# Fitting a Minibinder to a Rhodocytophaga DUF4296 Protein

Tyrosine is the signature residue of this site, recurring along its helices among acidic and greasy side chains. The target is a DUF4296 domain-containing protein from Rhodocytophaga, and the binder is a 77-residue helical miniprotein. All structures and binding effects described here are computed by a model, not measured in a laboratory.

Target sequence: MKKIVIISFLFLLSCGEPDNKPEGLLSKEQMINILTDIHIAEAKANRSQLRSYDSIQVYYKSLEKDVFKKYKVDTTVYKQSYTYYLEHMEVMDEIYTAVVDTLNMREGFSRIE

Starting binder: MSELQRKIKKLMTADPEEFYDEAEELIDYLEENGMEEEASELREKLEELRKNGGSFPIAQERFKSGVLMAVIAAKSQ

Predicted complex (target, then binder):
């Protein structure tokens, strides 16, 4: 009963909202892969022993560039897709759940903790 | 779009100069709406970030990721 009411409520909201789907919206799988590698790059940059946040930021930007090159994705399209999925949190939930699972497995193996 | 979703979106898309204001607004919202434990944890992390990370985007992005993971964990039980 409550589940049916919730579903109906979400359906009504979807019918009323503007659709700002970006051109070339990245798929759920693409977002999972890119976000996973972005978070790994962030961790790598933060664990570097560079002496300043300026140096860490420069290093991170180079790693970030390599991620988008690897997946052959325009950063503008990625940012538009990210913003779109922020407006569709059920999909974003699935994306980030998969990202978190992947990161936890890699982090645990990497640190042996 | 719910008010929580709106505040999350504002935080995730904030410029570095606006980031701390948007983060405080989200945390205040969480406190006012029954997510006091999550709000307390995020406020503690935000204070550490303000002290150590300043306006560096990479430091702020880690906080943003933590917010999404916390909200997802709370919802996807």
């Amino acid at each position: 009963m409550k589940k049916i009411v919730i579903i109906s409520f979400l359906f009504l909201l979807s019918c009323g909202e503007p659709d700002n789907k970006p051109e070339g919206l990245l798929s759920k799988e693409q977002m999972i892969n890119i976000l996973t590698d972005i978070h790994i790059a962030e961790a790598k940059a933060n664990r570097s022993q560079l002496r300043s946040y300026d140096s860490i930021q420069v290093y991170y930007k180079s790693l970030e560039k390599d991620v988008f090159k690897k997946y052959k994705v325009d950063t503008t399209v990625y940012k538009q897709s990210y913003t779109y999925y922020l407006e569709h949190m059920e999909v974003m939930d699935e994306i980030y759940t998969a990202v978190v699972d992947t990161l936890n497995m890699r982090e645990g193996f990497s640190r042996i903790e | 779009m719910s008010e929580l979703q709106r505040k999350i979106k504002k935080l995730m898309t904030a410029d570095p100069e606006e980031f701390y204001d948007e983060a405080e607004e989200l945390i205040d919202y969480l406190e006012e709406n029954g997510m006091e434990e999550e709000a307390s944890e995020l406020r503690e992390k935000l204070e550490e970030l303000r002290k150590n990370g300043g306006s560096f985007p990479i430091a702020q992005e880690r906080f943003k990721s933590g917010v999404l993971m916390a909200v997802i964990a709370a919802k996807s039980q």

Each round mutates the incumbent, the best design so far, and is judged against it.

## Round 1: I58->L

What happens when an isoleucine early in binder helix 4 becomes its isomer?

Prediction: The variant is about as likely to bind, by the model, and the incumbent stays. I58 packs against target Y53, I56, Q57 and Y60, and its backbone hydrogen-bonds to Q57. Leucine is similarly greasy, but the model cannot place this variant confidently, so whether it keeps those contacts is unknown.

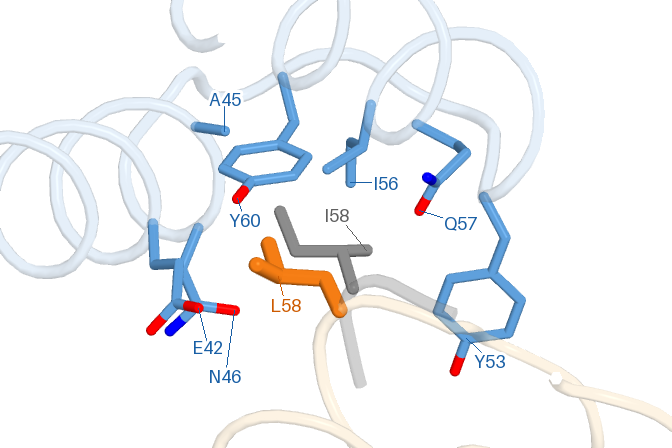
I58->L near target Y53, I56, Q57 and Y60, with the old side chain gray, the new one orange and target residues blue. Only one of the repeated predictions is pictured each time, with dashes for its possible hydrogen bonds; a bond that most other predictions lack is treated as absent in the text.

## Round 2: N52->E

Does a negative charge in binder helix 3 matter?

Prediction: The modelled stability of the complex is essentially unchanged, and N52 is retained. Both side chains only graze target Y53, which probably leaves the charge little to act on.

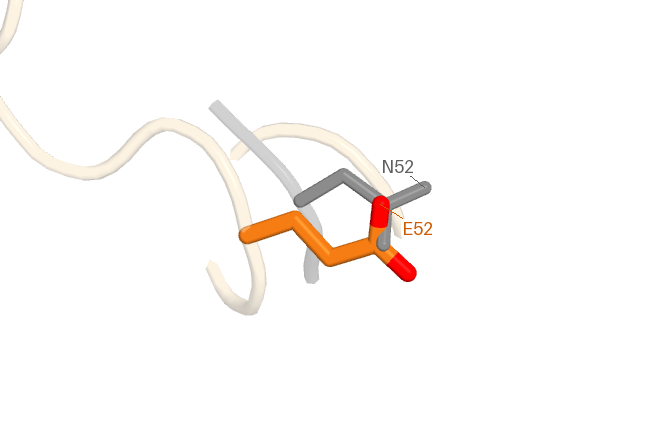
N52->E, with no target residue near enough to draw.

## Round 3: M1->N

How does the binder fare with a polar first residue?

Prediction: By the model, binding is neither more nor less likely, so M1 stays. It rests against target E87, while the asparagine variant has no reliable pose. A contact at a flexible chain end may contribute little.

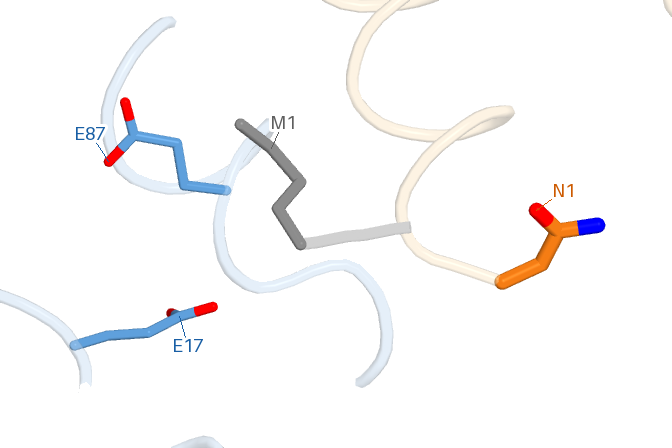
M1->N laid onto the earlier design's pose, with target E17 and E87.

## Round 4: S76->Q

What does a longer polar side chain do at the end of binder helix 4?

Prediction: No real change in stability is predicted, and the mutation is dropped. Serine brushes target D93. Glutamine also reaches target T97, but both touches are faint, as suits a position on the rim.

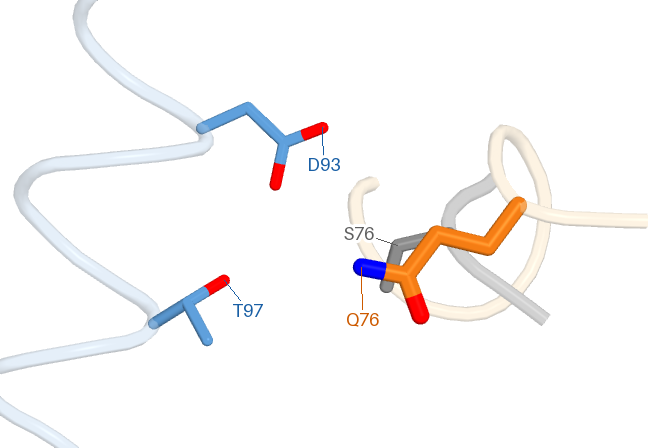
S76->Q beside target D93 and T97.

## Round 5: E61->N

What follows when an acid in binder helix 4 becomes a shorter, neutral amide?

Prediction: This mutation is predicted to stabilize the complex, and the variant becomes the incumbent. E61 sits close to target E42, setting one negative charge against another. N61 hydrogen-bonds to E42 instead. The gain plausibly comes from both removing the repulsion and supplying a donor to the carboxylate.

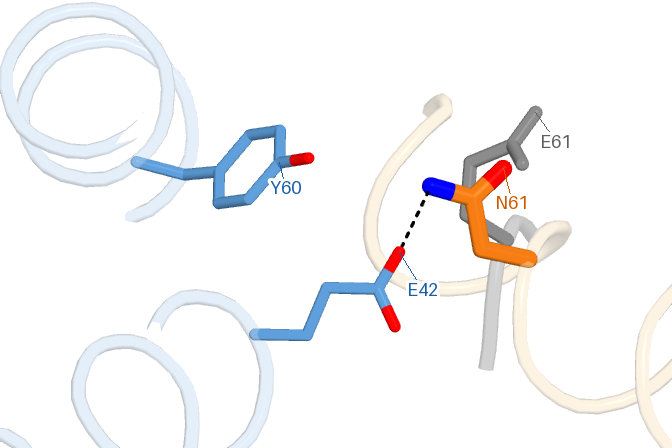
E61->N with target E42 and Y60.

## Round 6: F56->D

How does aspartate compare with phenylalanine in the binder loop before helix 4?

Prediction: The variant is far less likely to bind, by the model, and is discarded. F56 lies against target Y53 and D54. No dependable pose emerges for the variant, but chemistry suggests two costs: the ring that covers the tyrosine is gone, and a negative charge arrives near an acid.

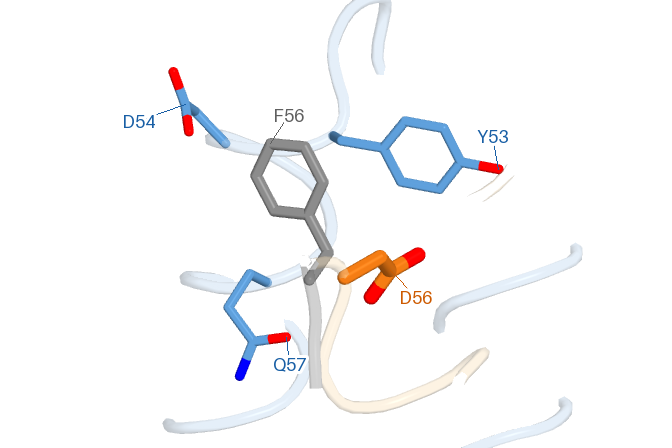
F56->D laid onto the earlier design's pose, with target Y53, D54 and Q57.

## Round 7: P57->Y

What is the effect of an aromatic ring at the start of binder helix 4?

Prediction: It is predicted to destabilize the complex, so P57 remains. The proline packs against target Q57, whereas the variant's placement is uncertain. Proline is compact and suits the first turn of a helix, and tyrosine may forfeit that rigidity or crowd the site.

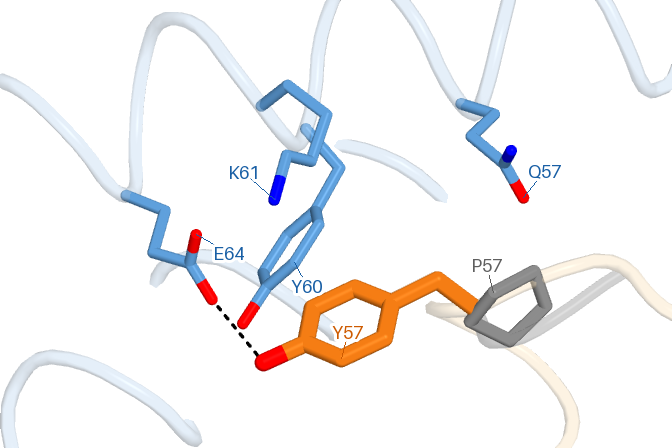
P57->Y with target Q57, Y60, K61 and E64.

## Round 8: M35->F

Does phenylalanine in place of a binder loop methionine change anything?

Prediction: The model rates binding about equally likely, and M35 is kept. Methionine has no consistent partner, while the ring packs against target I6, in a hydrophobic stretch near the target's N-terminus. An added contact need not bring a predicted gain.

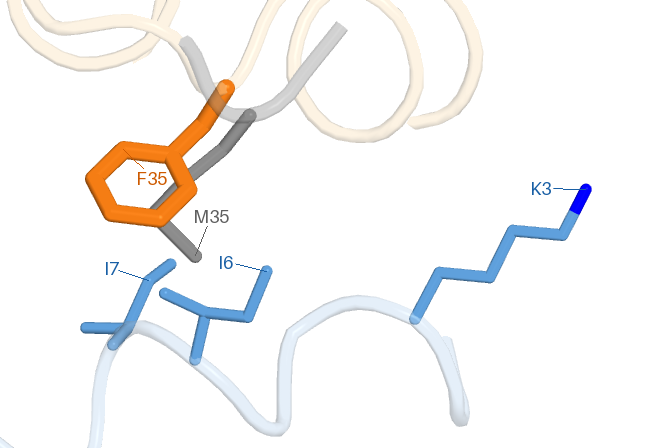
M35->F near target K3, I6 and I7.

## Round 9: N61->G

What happens when binder position 61 has no side chain?

Prediction: A large destabilization of the complex is predicted, and N61 stays. The variant cannot be placed with confidence. Glycine lacks the amide that bonds to target E42, and it also tends to loosen helices, so the loss may reflect both the missing bond and a floppier helix 4.

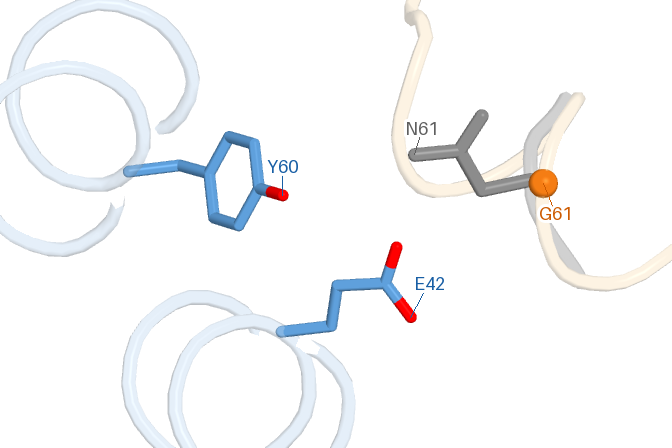
N61->G laid onto the earlier design's pose, with target E42 and Y60.

## Round 10: K9->R and M12->I

How do two conservative mutations in binder helix 1 fare together?

Prediction: The pair makes binding less likely, by the model, and neither is adopted. In the incumbent, K9 forms a salt bridge with target E87 and M12 packs against target L86. The variant has no trustworthy pose. Charge and greasiness are preserved, so shape may be the issue, but neither mutation can be singled out.

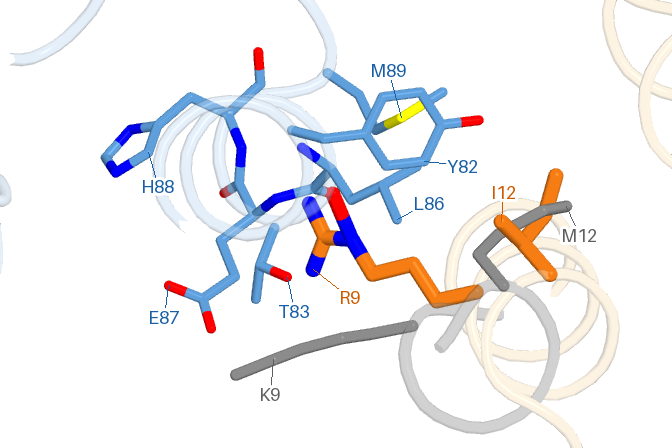
K9->R and M12->I with target Y82, T83, L86, E87 and M89.

## Round 11: N52->Q

What does lengthening the amide at binder position 52 do?

Prediction: The complex is predicted to be about as stable as before, so the incumbent stands. Glutamine skims target Y53 just as asparagine and glutamate do, suggesting that this position is too peripheral to distinguish them.

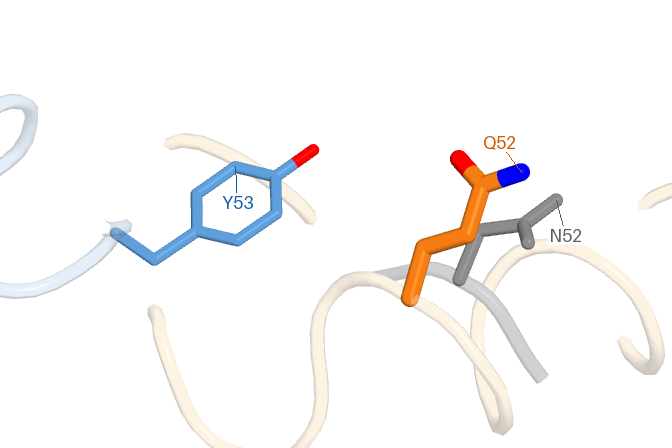
N52->Q near target Y53.

## Round 12: S65->T

What difference does a methyl group make midway along binder helix 4?

Prediction: The variant is more likely to bind, by the model, and takes over as incumbent. S65 hydrogen-bonds to target H39 in the starting design but only grazes it by this stage. T65 packs against the histidine, its methyl presumably filling a small gap. Elsewhere, binder M35, V71 and A74 gain contacts with target I6, L10 and I7, respectively, so the benefit may not be purely local.

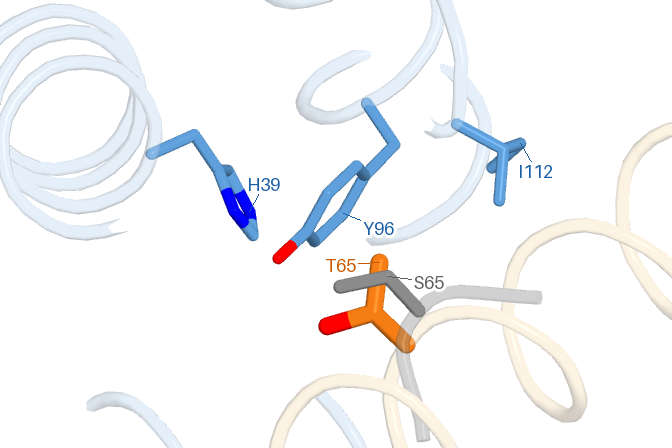
S65->T with target H39, Y96 and I112.

## Round 13: F56->D

How does aspartate at binder position 56 fare with T65 present?

Prediction: The mutation is predicted to destabilize the complex severely and is again discarded. F56 packs against target Y53, D54 and Q57, while aspartate scarcely reaches Y53 and Q57. The binder shifts, its I58 loses the backbone hydrogen bond to target Q57, and its M35 and V71 leave target I6 and L10. The ring appears to hold its neighbours in place as well.

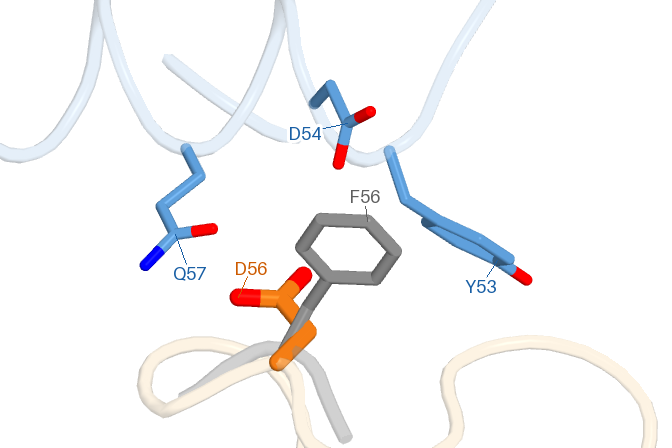
F56->D with target Y53, D54 and Q57.

## Round 14: K9->E

What follows from reversing a charge in binder helix 1?

Prediction: By the model, the variant is less likely to bind, so K9 is retained. Lysine packs against target L86 and E87 and forms a salt bridge with the latter. Glutamate puts a like charge beside E87, the probable cause of the decline. Binder V71 and K75 also lose contact with target L10 and F11.

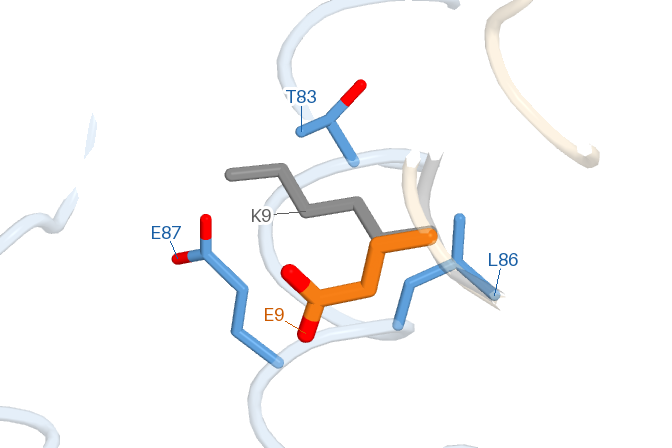
K9->E with target T83, L86 and E87.

## Round 15: M69->F and A70->R

What do two bulkier neighbours do in binder helix 4?

Prediction: Together they are predicted to destabilize the complex, and both are dropped. F69 packs against target Y96 and V100 as methionine does, and position 70 has no steady partner either way. The pose shifts: binder Q5 gains target M89, while binder M35, V71 and A74 leave the target's N-terminal stretch. Added bulk may prompt the movement, but the two mutations cannot be separated.

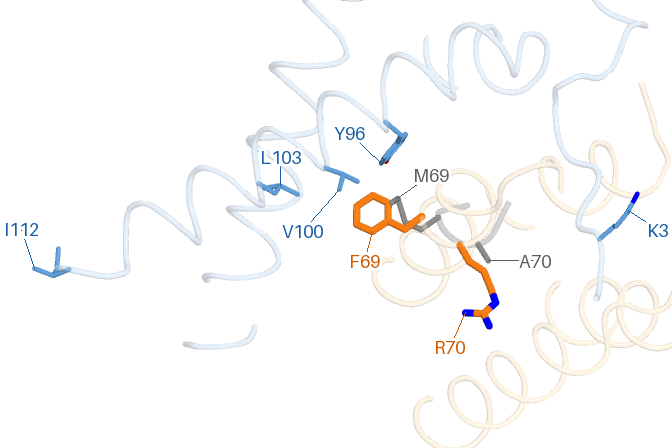
M69->F and A70->R with target K3, Y96, V100, L103 and I112.

## Round 16: L4->I and L68->E

How does an isomer swap in binder helix 1 combine with an acid in helix 4?

Prediction: Binding becomes much less likely, by the model, and the incumbent holds. Binder L4 packs against target F9, and binder L68 against target Y96. The model finds no convincing pose for the variant. Burying a charge in place of L68 is the likelier cause, although neither mutation is tested alone.

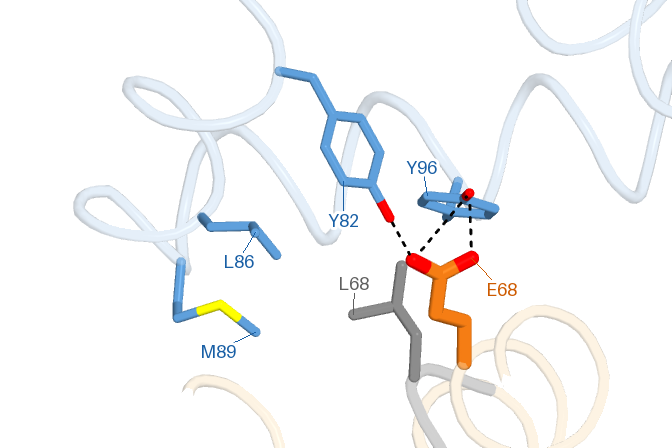
L68->E with target Y82, L86, M89 and Y96.

## Round 17: I8->L and I72->L

What happens when isoleucines in binder helices 1 and 4 both become leucine?

Prediction: The pair is predicted to stabilize the complex and is carried forward. I8 has no regular partner, but L8 packs against target M89. L72 keeps the contacts of I72 with target D93 and Y96 and adds M89 and M92. Leucine branches farther from the backbone, which may suit this methionine patch, though the credit belongs to the pair.

The pose also shifts. Binder Q5, M12 and I58 gain target M89, Y82 and Y53, respectively, while contacts with target I6, I7 and L10 disappear. Those N-terminal contacts therefore seem dispensable.

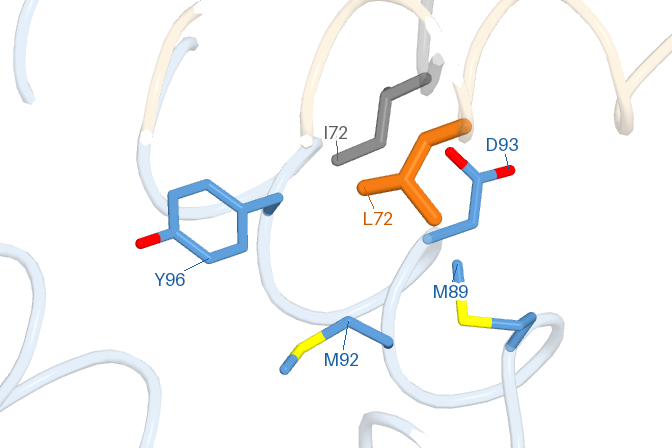
I72->L with target M89, M92, D93 and Y96.

## Round 18: M12->V and K75->R

How does a smaller side chain in binder helix 1 combine with arginine in helix 4?

Prediction: Modelled stability stays about level, and the incumbent is kept. V12 still packs against target Y82 and L86, and R75, like lysine, against target M89. Binder M1 loses target E87 at no evident cost, consistent with round 3.

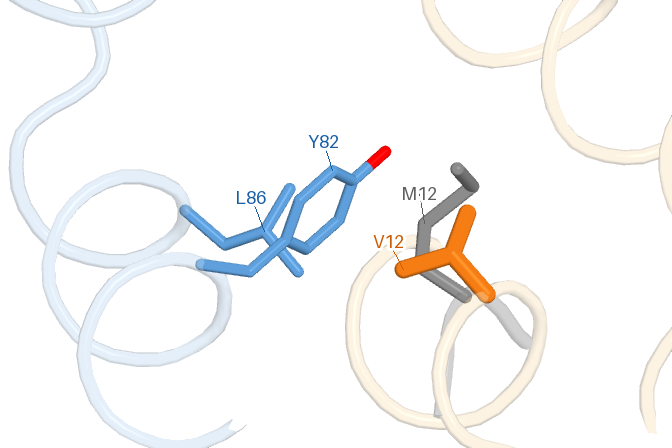
M12->V with target Y82 and L86.

## The resulting design

The best design is the incumbent from round 17, carrying I8->L, E61->N, S65->T and I72->L. By the model, it is far more likely to bind than the starting design, and its interface is predicted with confidence.

Final binder: MSELQRKLKKLMTADPEEFYDEAEELIDYLEENGMEEEASELREKLEELRKNGGSFPIAQNRFKTGVLMAVLAAKSQ

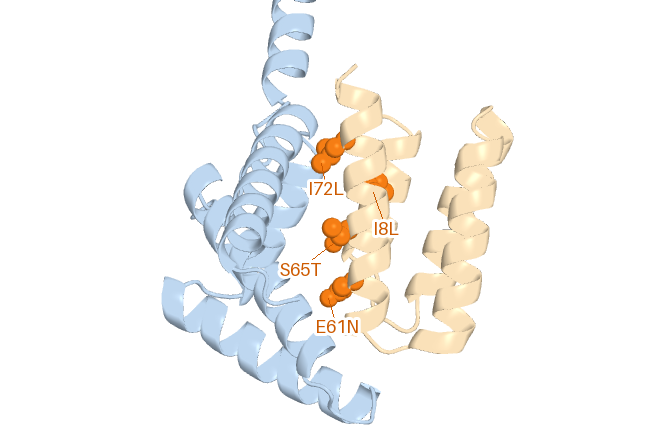
The whole final complex, with the target pale blue, the binder pale orange and side chains that differ from the start as orange spheres.

## What this target wants

At one end of the site, the predictions favor binder F56 against target Y53, followed by compact P57 and a greasy residue at 58 near target I56, Q57 and Y60. Along helix 4, they favor a neutral hydrogen-bond donor, N61, facing target E42, and threonine at 65 against target H39.

At the other end, they favor hydrophobic packing: binder L68 and M69 on target Y96, and the L8 and L72 pair around target M89. Binder K9 supplies a positive partner for target E87, while position 12 covers target Y82 and L86 with methionine or, in the one pairing tried, valine.

The predictions disfavor acids at binder positions 9, 56 and 61, each near a target carboxylate, and probably at 68. They also disfavor glycine at 61, tyrosine at 57, and the combinations of R9 with I12 and F69 with R70. The mutations tried at binder positions 1, 35, 52 and 76 make little predicted difference.